Swapping side chains on a minibinder for a dienelactone hydrolase family protein

A histidine, with a ring that can both pack and hydrogen-bond, sits on a loop of our target, a dienelactone hydrolase family protein from Rhodobacterales. A 69-residue minibinder lays its strands across this loop and others nearby. Every structure and binding outcome here is a computed estimate, and none has been measured.

Target sequence: MPALEAPTHVGTLIEERRDDLFVPHSGKFEYSVPEHTAREATIHWIGERRWYSYHPDAKHGPSPVIMLFHGAGRNGLSMIDMWRDTADRYGLFLIALDGKDQNWPTEAIFPTILHDILSEAEEVAPIDRERIFLFGHSNGARYVQNLLNRAKGPWRAAAVHAGFGVADSAIIPEHPKPFRLYLGTRDHIFHTDPARSVAHALAANGHPVELHLIPNHTHWFYDAGPKIAEDAWTWFARQ

Starting binder: STEKIVKEILKDNPNYRLKDVDTFDDINGNEYTIFAFEYSDDPDFSSDPSFLAIVYDSDGELVHRDTDF

Modelled complex:
Amino acid sequence: MPALEAPTHVGTLIEERRDDLFVPHSGKFEYSVPEHTAREATIHWIGERRWYSYHPDAKHGPSPVIMLFHGAGRNGLSMIDMWRDTADRYGLFLIALDGKDQNWPTEAIFPTILHDILSEAEEVAPIDRERIFLFGHSNGARYVQNLLNRAKGPWRAAAVHAGFGVADSAIIPEHPKPFRLYLGTRDHIFHTDPARSVAHALAANGHPVELHLIPNHTHWFYDAGPKIAEDAWTWFARQ
Amino acid sequence: STEKIVKEILKDNPNYRLKDVDTFDDINGNEYTIFAFEYSDDPDFSSDPSFLAIVYDSDGELVHRDTDF
Repeated sequence: MPALEAPTHVGTLIEERRDDLFVPHSGKFEYSVPEHTAREATIHWIGERRWYSYHPDAKHGPSPVIMLFHGAGRNGLSMIDMWRDTADRYGLFLIALDGKDQNWPTEAIFPTILHDILSEAEEVAPIDRERIFLFGHSNGARYVQNLLNRAKGPWRAAAVHAGFGVADSAIIPEHPKPFRLYLGTRDHIFHTDPARSVAHALAANGHPVELHLIPNHTHWFYDAGPKIAEDAWTWFARQ
Repeated sequence: STEKIVKEILKDNPNYRLKDVDTFDDINGNEYTIFAFEYSDDPDFSSDPSFLAIVYDSDGELVHRDTDF
């Protein structure tokens, strides 16, 4: 029997119940980015696309990077707002990009702009090129999943909240990277059974996959976001 | 009733389809009902659908109507 030239790469899949991540809805149904978040983030342009930075004092040395992808109808500042407390606590460099027409494409991905943004971010403050991570919410989560699975890039891992792509679009990447999905069991758009199918497909294609189900949590990000962000960073730090 | 609300919304919005109806509580224990719809110009929803969340409080008052929830 001939020797196999390469081993079969099989990912992993775990499913966790995360009651500890539940944050009740505040009862405030209007979310807007607070003025202090908008003031403290820095606006940059790359072509016609706007991106935002929020980063530690340069004397912290090179910082880990979280690249952030907002939900449909929002902007990058909404993600800075959800992540800023975690960034302050752990010394993280936040990068957020505005999607075209406040959204992300369903199937196409454009990784080149992200490489260019990382180069511009290094001119702003030191970044740790070995610790770059992706995080997305809702349709931004779908986009992040597609980036991690289908694009080459310097990101080590990705985590997402309340969104995922379709199982059939997943490919077998050369170097499958870890993926974590946070999902509320009462999410009205992204349901648990389709999430399990996507997680299984990514794992079958070689990714280490974690599905974290938050009982009673809805699709609403803007009360739970800071807690989910810190949990995601704690996981990113181990990757 | 939820069935009557759904019928009225769909009557006025023939390109919508119901995706979910559920409830949730806020931090003070107030209960809300969420009606989730999809909308697309394509009848088979083959391109980027829009989502609409319509939320009522327990008194039947509208508290949220937007694509993002």

Each candidate makes one swap in the parent sequence, the best design up to that point, and is compared with it.

Candidate 1 is K19H. Binder K19, on the first strand, packs against target I189. For binding, the swap presumably makes the binder superior to the parent sequence. H19 keeps that contact, hydrogen-bonds to the backbone of I189 and also rests on target H191. A compact polar ring probably fits this loop better than a flexible lysine. H19 is carried forward.

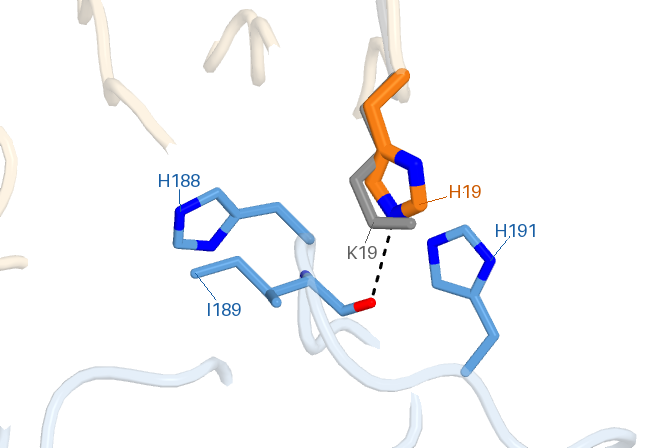
K19H beside target H188, I189 and H191, with the old side chain gray, the new one orange and target residues blue. Each close-up shows one of several predicted models, with close polar atoms joined by dashes; the discussion ignores those that don't recur across predictions.

Candidate 2 is D25E. Binder D25, also on the first strand, only grazes target H25. Following the swap, the modelled complex shows unchanged binding. Glutamate has the same charge and, despite its longer reach, hardly meets H25 either, so it seems to add nothing. D25 stays.

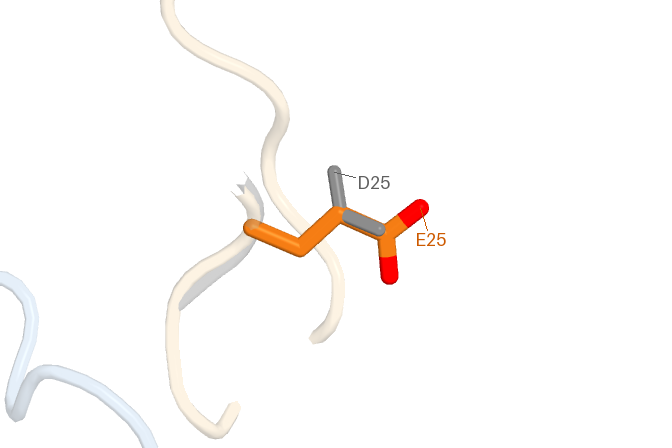
D25E, with no target residue near enough to draw.

Candidate 3 is Y32A. Binder Y32, on the second strand, lies against target F29. The variant's affinity is estimated to be far lower than that of the parent sequence. No reliable bound arrangement emerges, so there are no new contacts to read. Alanine likely leaves F29 poorly covered, and may also weaken the binder's own sheet. Y32 stays.

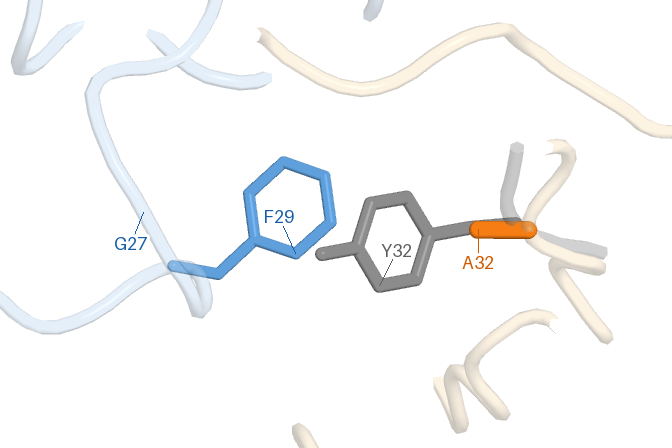
Y32A near target G27 and F29.

Candidate 4 is F51Y. Binder F51, on the third strand, packs against target I189. With this swap, the predicted verdict for binding is no change. Tyrosine offers I189 the same ring, and its hydroxyl apparently finds no partner on the target. The parent sequence keeps F51.

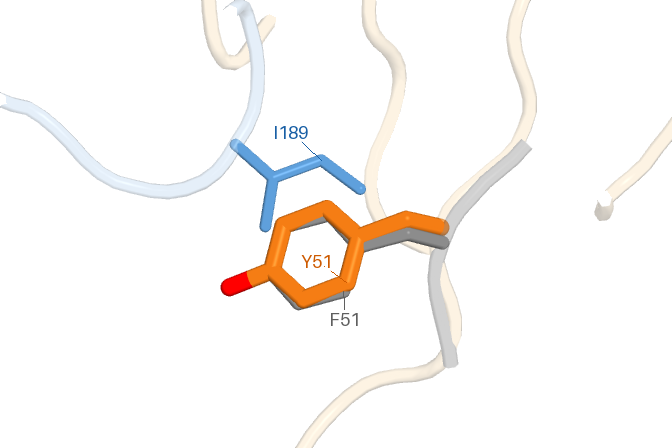
F51Y beside target I189.

Candidate 5 is I27L. Binder I27, in a loop, touches target P24 and S26 and forms a backbone-to-backbone hydrogen bond with target H25. The swap presumably leaves binding on par with the parent sequence. Leucine preserves these contacts, though binder D26 slips off H25. The shape of the side chain seems to matter little here, and I27 stays.

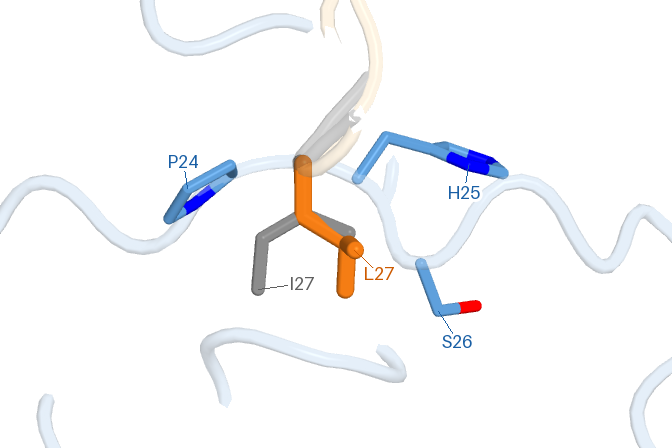
I27L alongside target P24, H25 and S26.

Candidate 6 is D68N. Binder D68, in the terminal loop, packs against target R74 and forms a salt bridge with it. After the swap, computed binding is about the same. Neutral asparagine gives up the bridge but rests on target G73 and R74. The charge pair may be worth little, as is common when water competes for both partners. D68 stays.

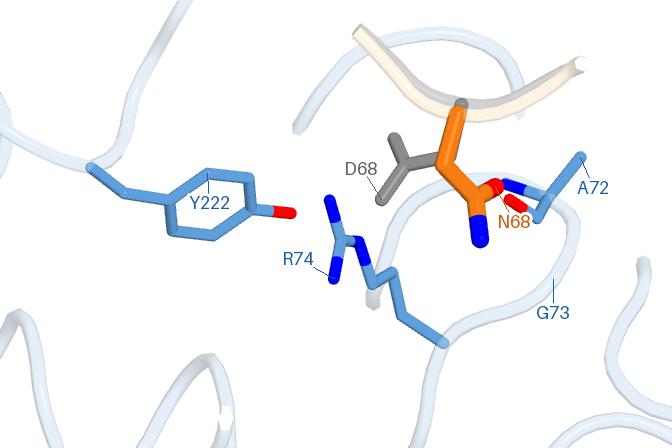
D68N near target A72, G73, R74 and Y222.

Candidate 7 is A53K. Binder A53, on the third strand, only just reaches target H188, the histidine introduced above. This variant's estimated affinity falls far below that of the parent sequence. Lysine packs against H188, but the binder shifts: its D68 stops packing on target R74, and its F69 leaves target F29 and H188. The long, charged chain is probably too much for the space, and it is discarded.

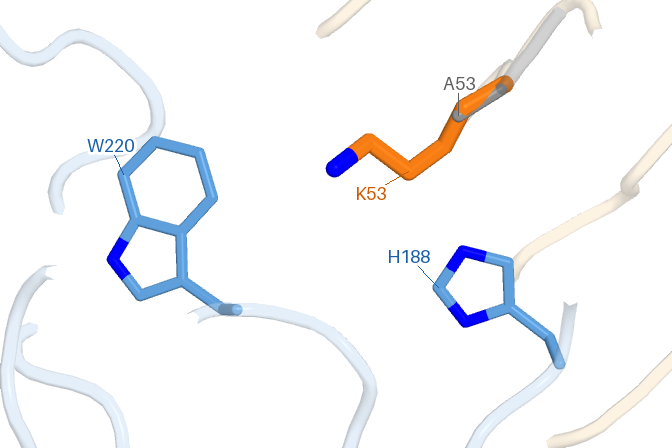
A53K near target H188 and W220.

Candidate 8 is F69M. The binder's last residue, F69, nestles among target F29, H188 and W220. If methionine is introduced, the expected verdict is impaired binding. M69 keeps H188 and W220 and gains a backbone-to-backbone hydrogen bond with target F221, but loses F29. A flat ring likely fills this aromatic corner better than a thin, flexible chain. F69 stays.

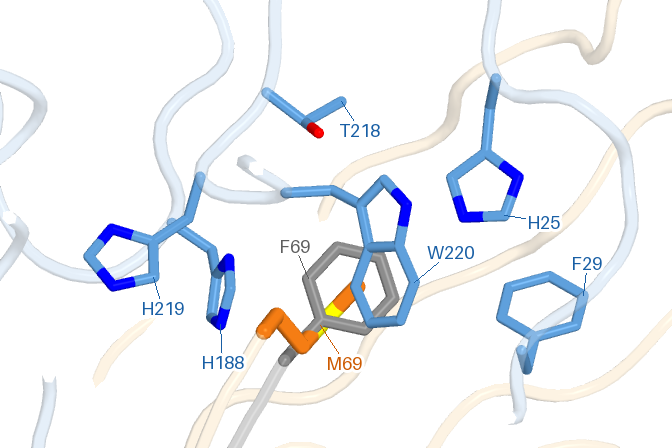
F69M among target H25, F29, H188, T218, H219 and W220.

Candidate 9 is Y32H, again replacing the binder tyrosine that lies on target F29. For binding, this presumably puts the binder level with the parent sequence. Histidine still packs on F29. Elsewhere, binder T23 gains a hydrogen bond to target R186, while binder H64 loses one to the F29 backbone. Set beside the alanine result, this suggests that a ring is useful here and that a smaller one suffices. Y32 stays.

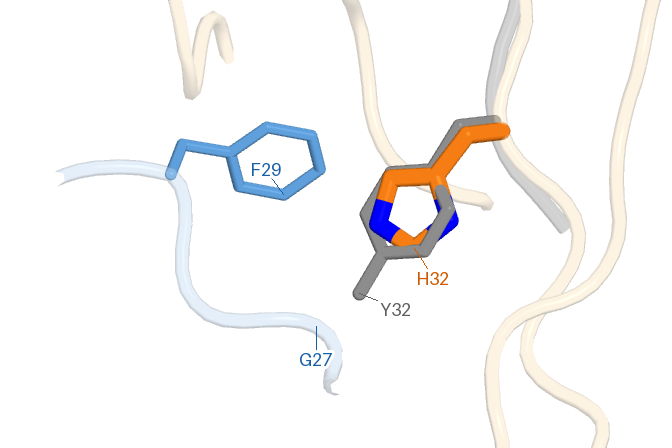
Y32H near target G27 and F29.

Candidate 10 is D25F. The binder's aspartate makes only glancing contact with target H25. Following the swap, the complex shows no real change in predicted binding. Even a large hydrophobic ring scarcely reaches H25, which suggests that this side chain points away from the interface. D25 stays.

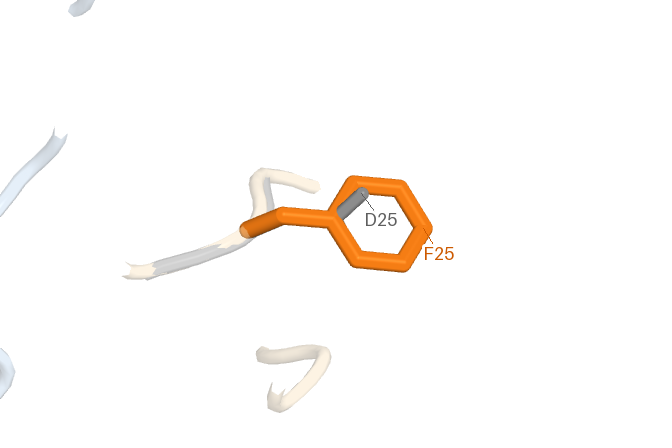
D25F, with no target residue close enough to be shown.

Candidate 11 is D68S, replacing the binder aspartate paired with target R74. Affinity is estimated to be close to that of the parent sequence. Serine touches target G73 and R74, the binder shifts, and its D66 takes over the salt bridge. Binder F69 trades packing on target F29 and H188 for backbone hydrogen bonds to target A72 and H137, while binder D48 loses its hydrogen bond to target T106. Gains and losses may cancel, and D68 stays.

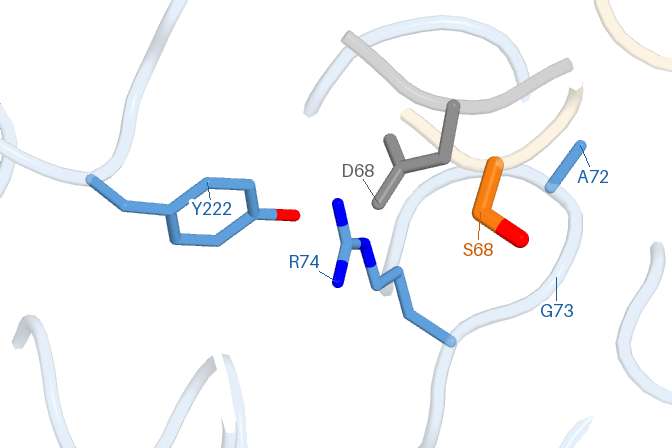
D68S near target A72, G73, R74 and Y222.

Candidate 12 is D20E. Binder D20, on the first strand, packs against target H188 and H191 and hydrogen-bonds to H191. With glutamate in place, the computed verdict is weaker binding. E20 retains its hold on H191 but no longer touches H188, although binder H19 gains a hydrogen bond to the H188 backbone. The charge is the same, so the shorter aspartate probably just fits these histidines better. D20 stays.

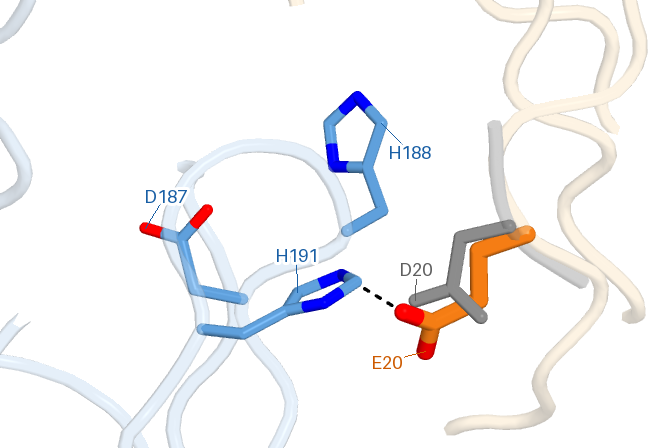
D20E beside target D187, H188 and H191.

Candidate 13 is A53S, at the binder alanine that skims target H188. The swap presumably makes the binder superior to the parent sequence in binding. Serine packs on H188 and hydrogen-bonds to it. Binder F69 adds contact with target H219, while binder D48 comes near the like charge of target E107. A hydroxyl seems small enough to give H188 a polar partner without the crowding suspected for lysine. S53 joins H19 in the parent sequence.

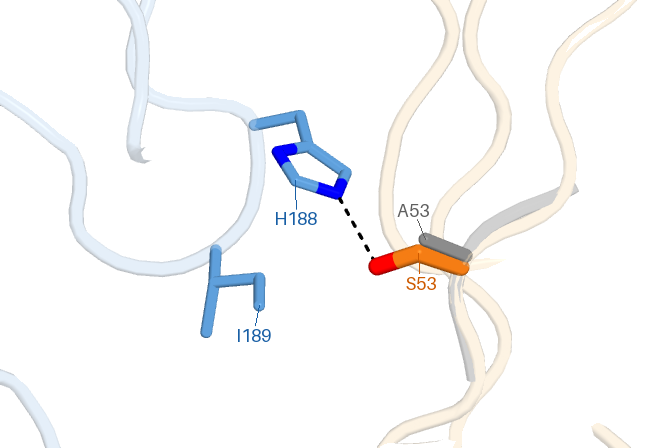
A53S beside target H188 and I189.

Candidate 14 is I27E. Binder I27 rests on target P24 and S26, its backbone bonded to that of target H25. Following the swap, modelled binding holds steady. Glutamate keeps all these contacts. Since both leucine and a charged residue are tolerated, the position probably contributes mainly through its backbone. I27 stays.

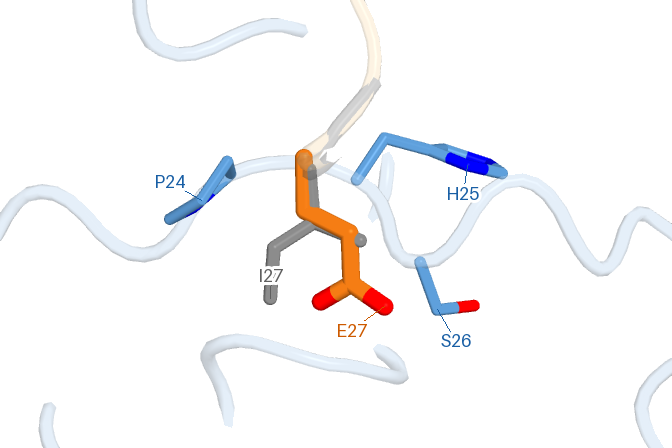
I27E alongside target P24, H25 and S26.

Candidate 15 is F51Y again, now with S53 nearby on the same strand. Binder F51 still lies against target I189. The variant's estimated affinity is similar to that of the parent sequence. Tyrosine packs on I189 as before, and its hydroxyl again appears to add nothing. F51 stays.

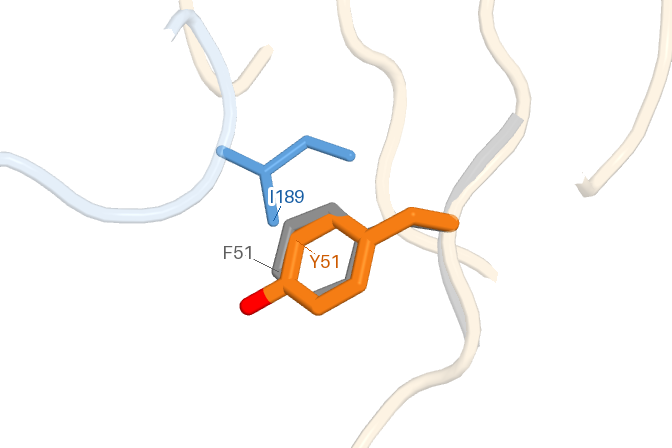
F51Y next to target I189.

Candidate 16 is D68I, putting a hydrophobic residue where the binder's aspartate meets target R74. The predicted verdict for binding is no change. Isoleucine packs on target G73 and R74. Binder F69 leaves target F29 and H188, touches target I189 and forms backbone hydrogen bonds to target A72 and H137, while binder S53 stops packing on H188. The tail seems to have alternative arrangements of similar value, with no need for an acid at position 68. D68 stays.

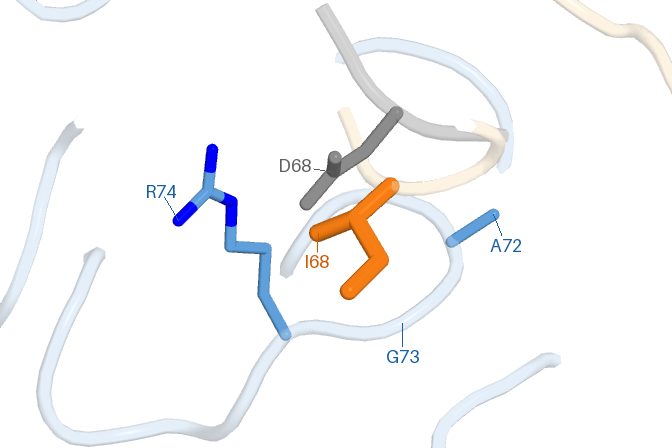
D68I near target A72, G73 and R74.

Candidate 17 is A36T. Binder A36, on the second strand, packs against target H188. This swap presumably makes binding inferior to that of the parent sequence. Threonine still touches H188, but binder S53 no longer packs there. That loss also accompanies D68I without a predicted cost, so it is not a full explanation. The branched side chain may simply crowd the histidine. A36 stays.

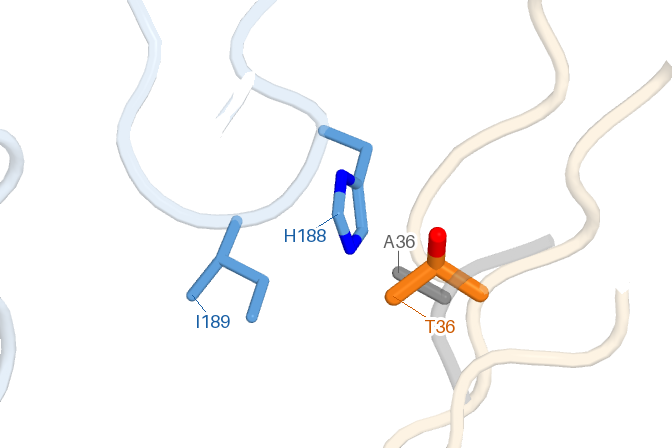
A36T beside target H188 and I189.

The best design overall is candidate 13, carrying K19H and A53S. It is predicted to bind far better than the starting binder, and its interface is modelled with confidence.

Final binder: STEKIVKEILKDNPNYRLHDVDTFDDINGNEYTIFAFEYSDDPDFSSDPSFLSIVYDSDGELVHRDTDF

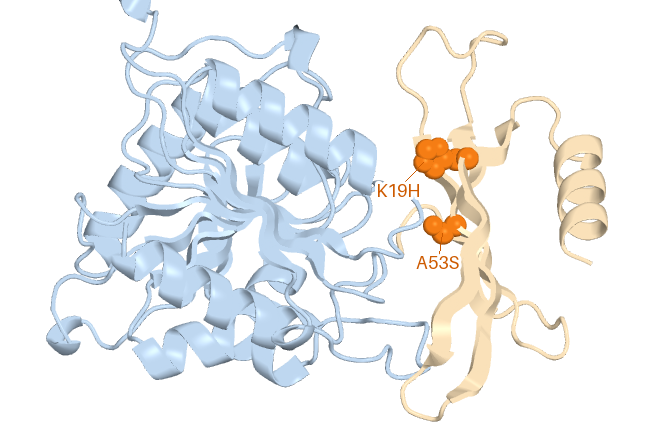
The final complex, with the target pale blue, the binder pale orange and the side chains changed by K19H and A53S as orange spheres.

The predictions favor a close fit around target H188, I189 and H191. On the binder, that means histidine at 19, a short acid at 20, alanine at 36 and a small hydrogen-bonding serine at 53, with phenylalanine or tyrosine at 51 covering I189. They also favor rings against target F29: tyrosine or histidine at binder position 32, and phenylalanine at 69, which reaches target W220 too. Binder F24, V55, V63 and H64 also surround F29, and binder D22 pairs with target R186, but these positions are untested.

Binder positions 25, 27 and 68 accept varied chemistry with little predicted effect, even when the salt bridge to target R74 is lost. The changes to avoid, by these predictions, are extra length or bulk at binder positions 20, 36 and 53, all beside target H188, and removal of the ring at binder position 32 or 69.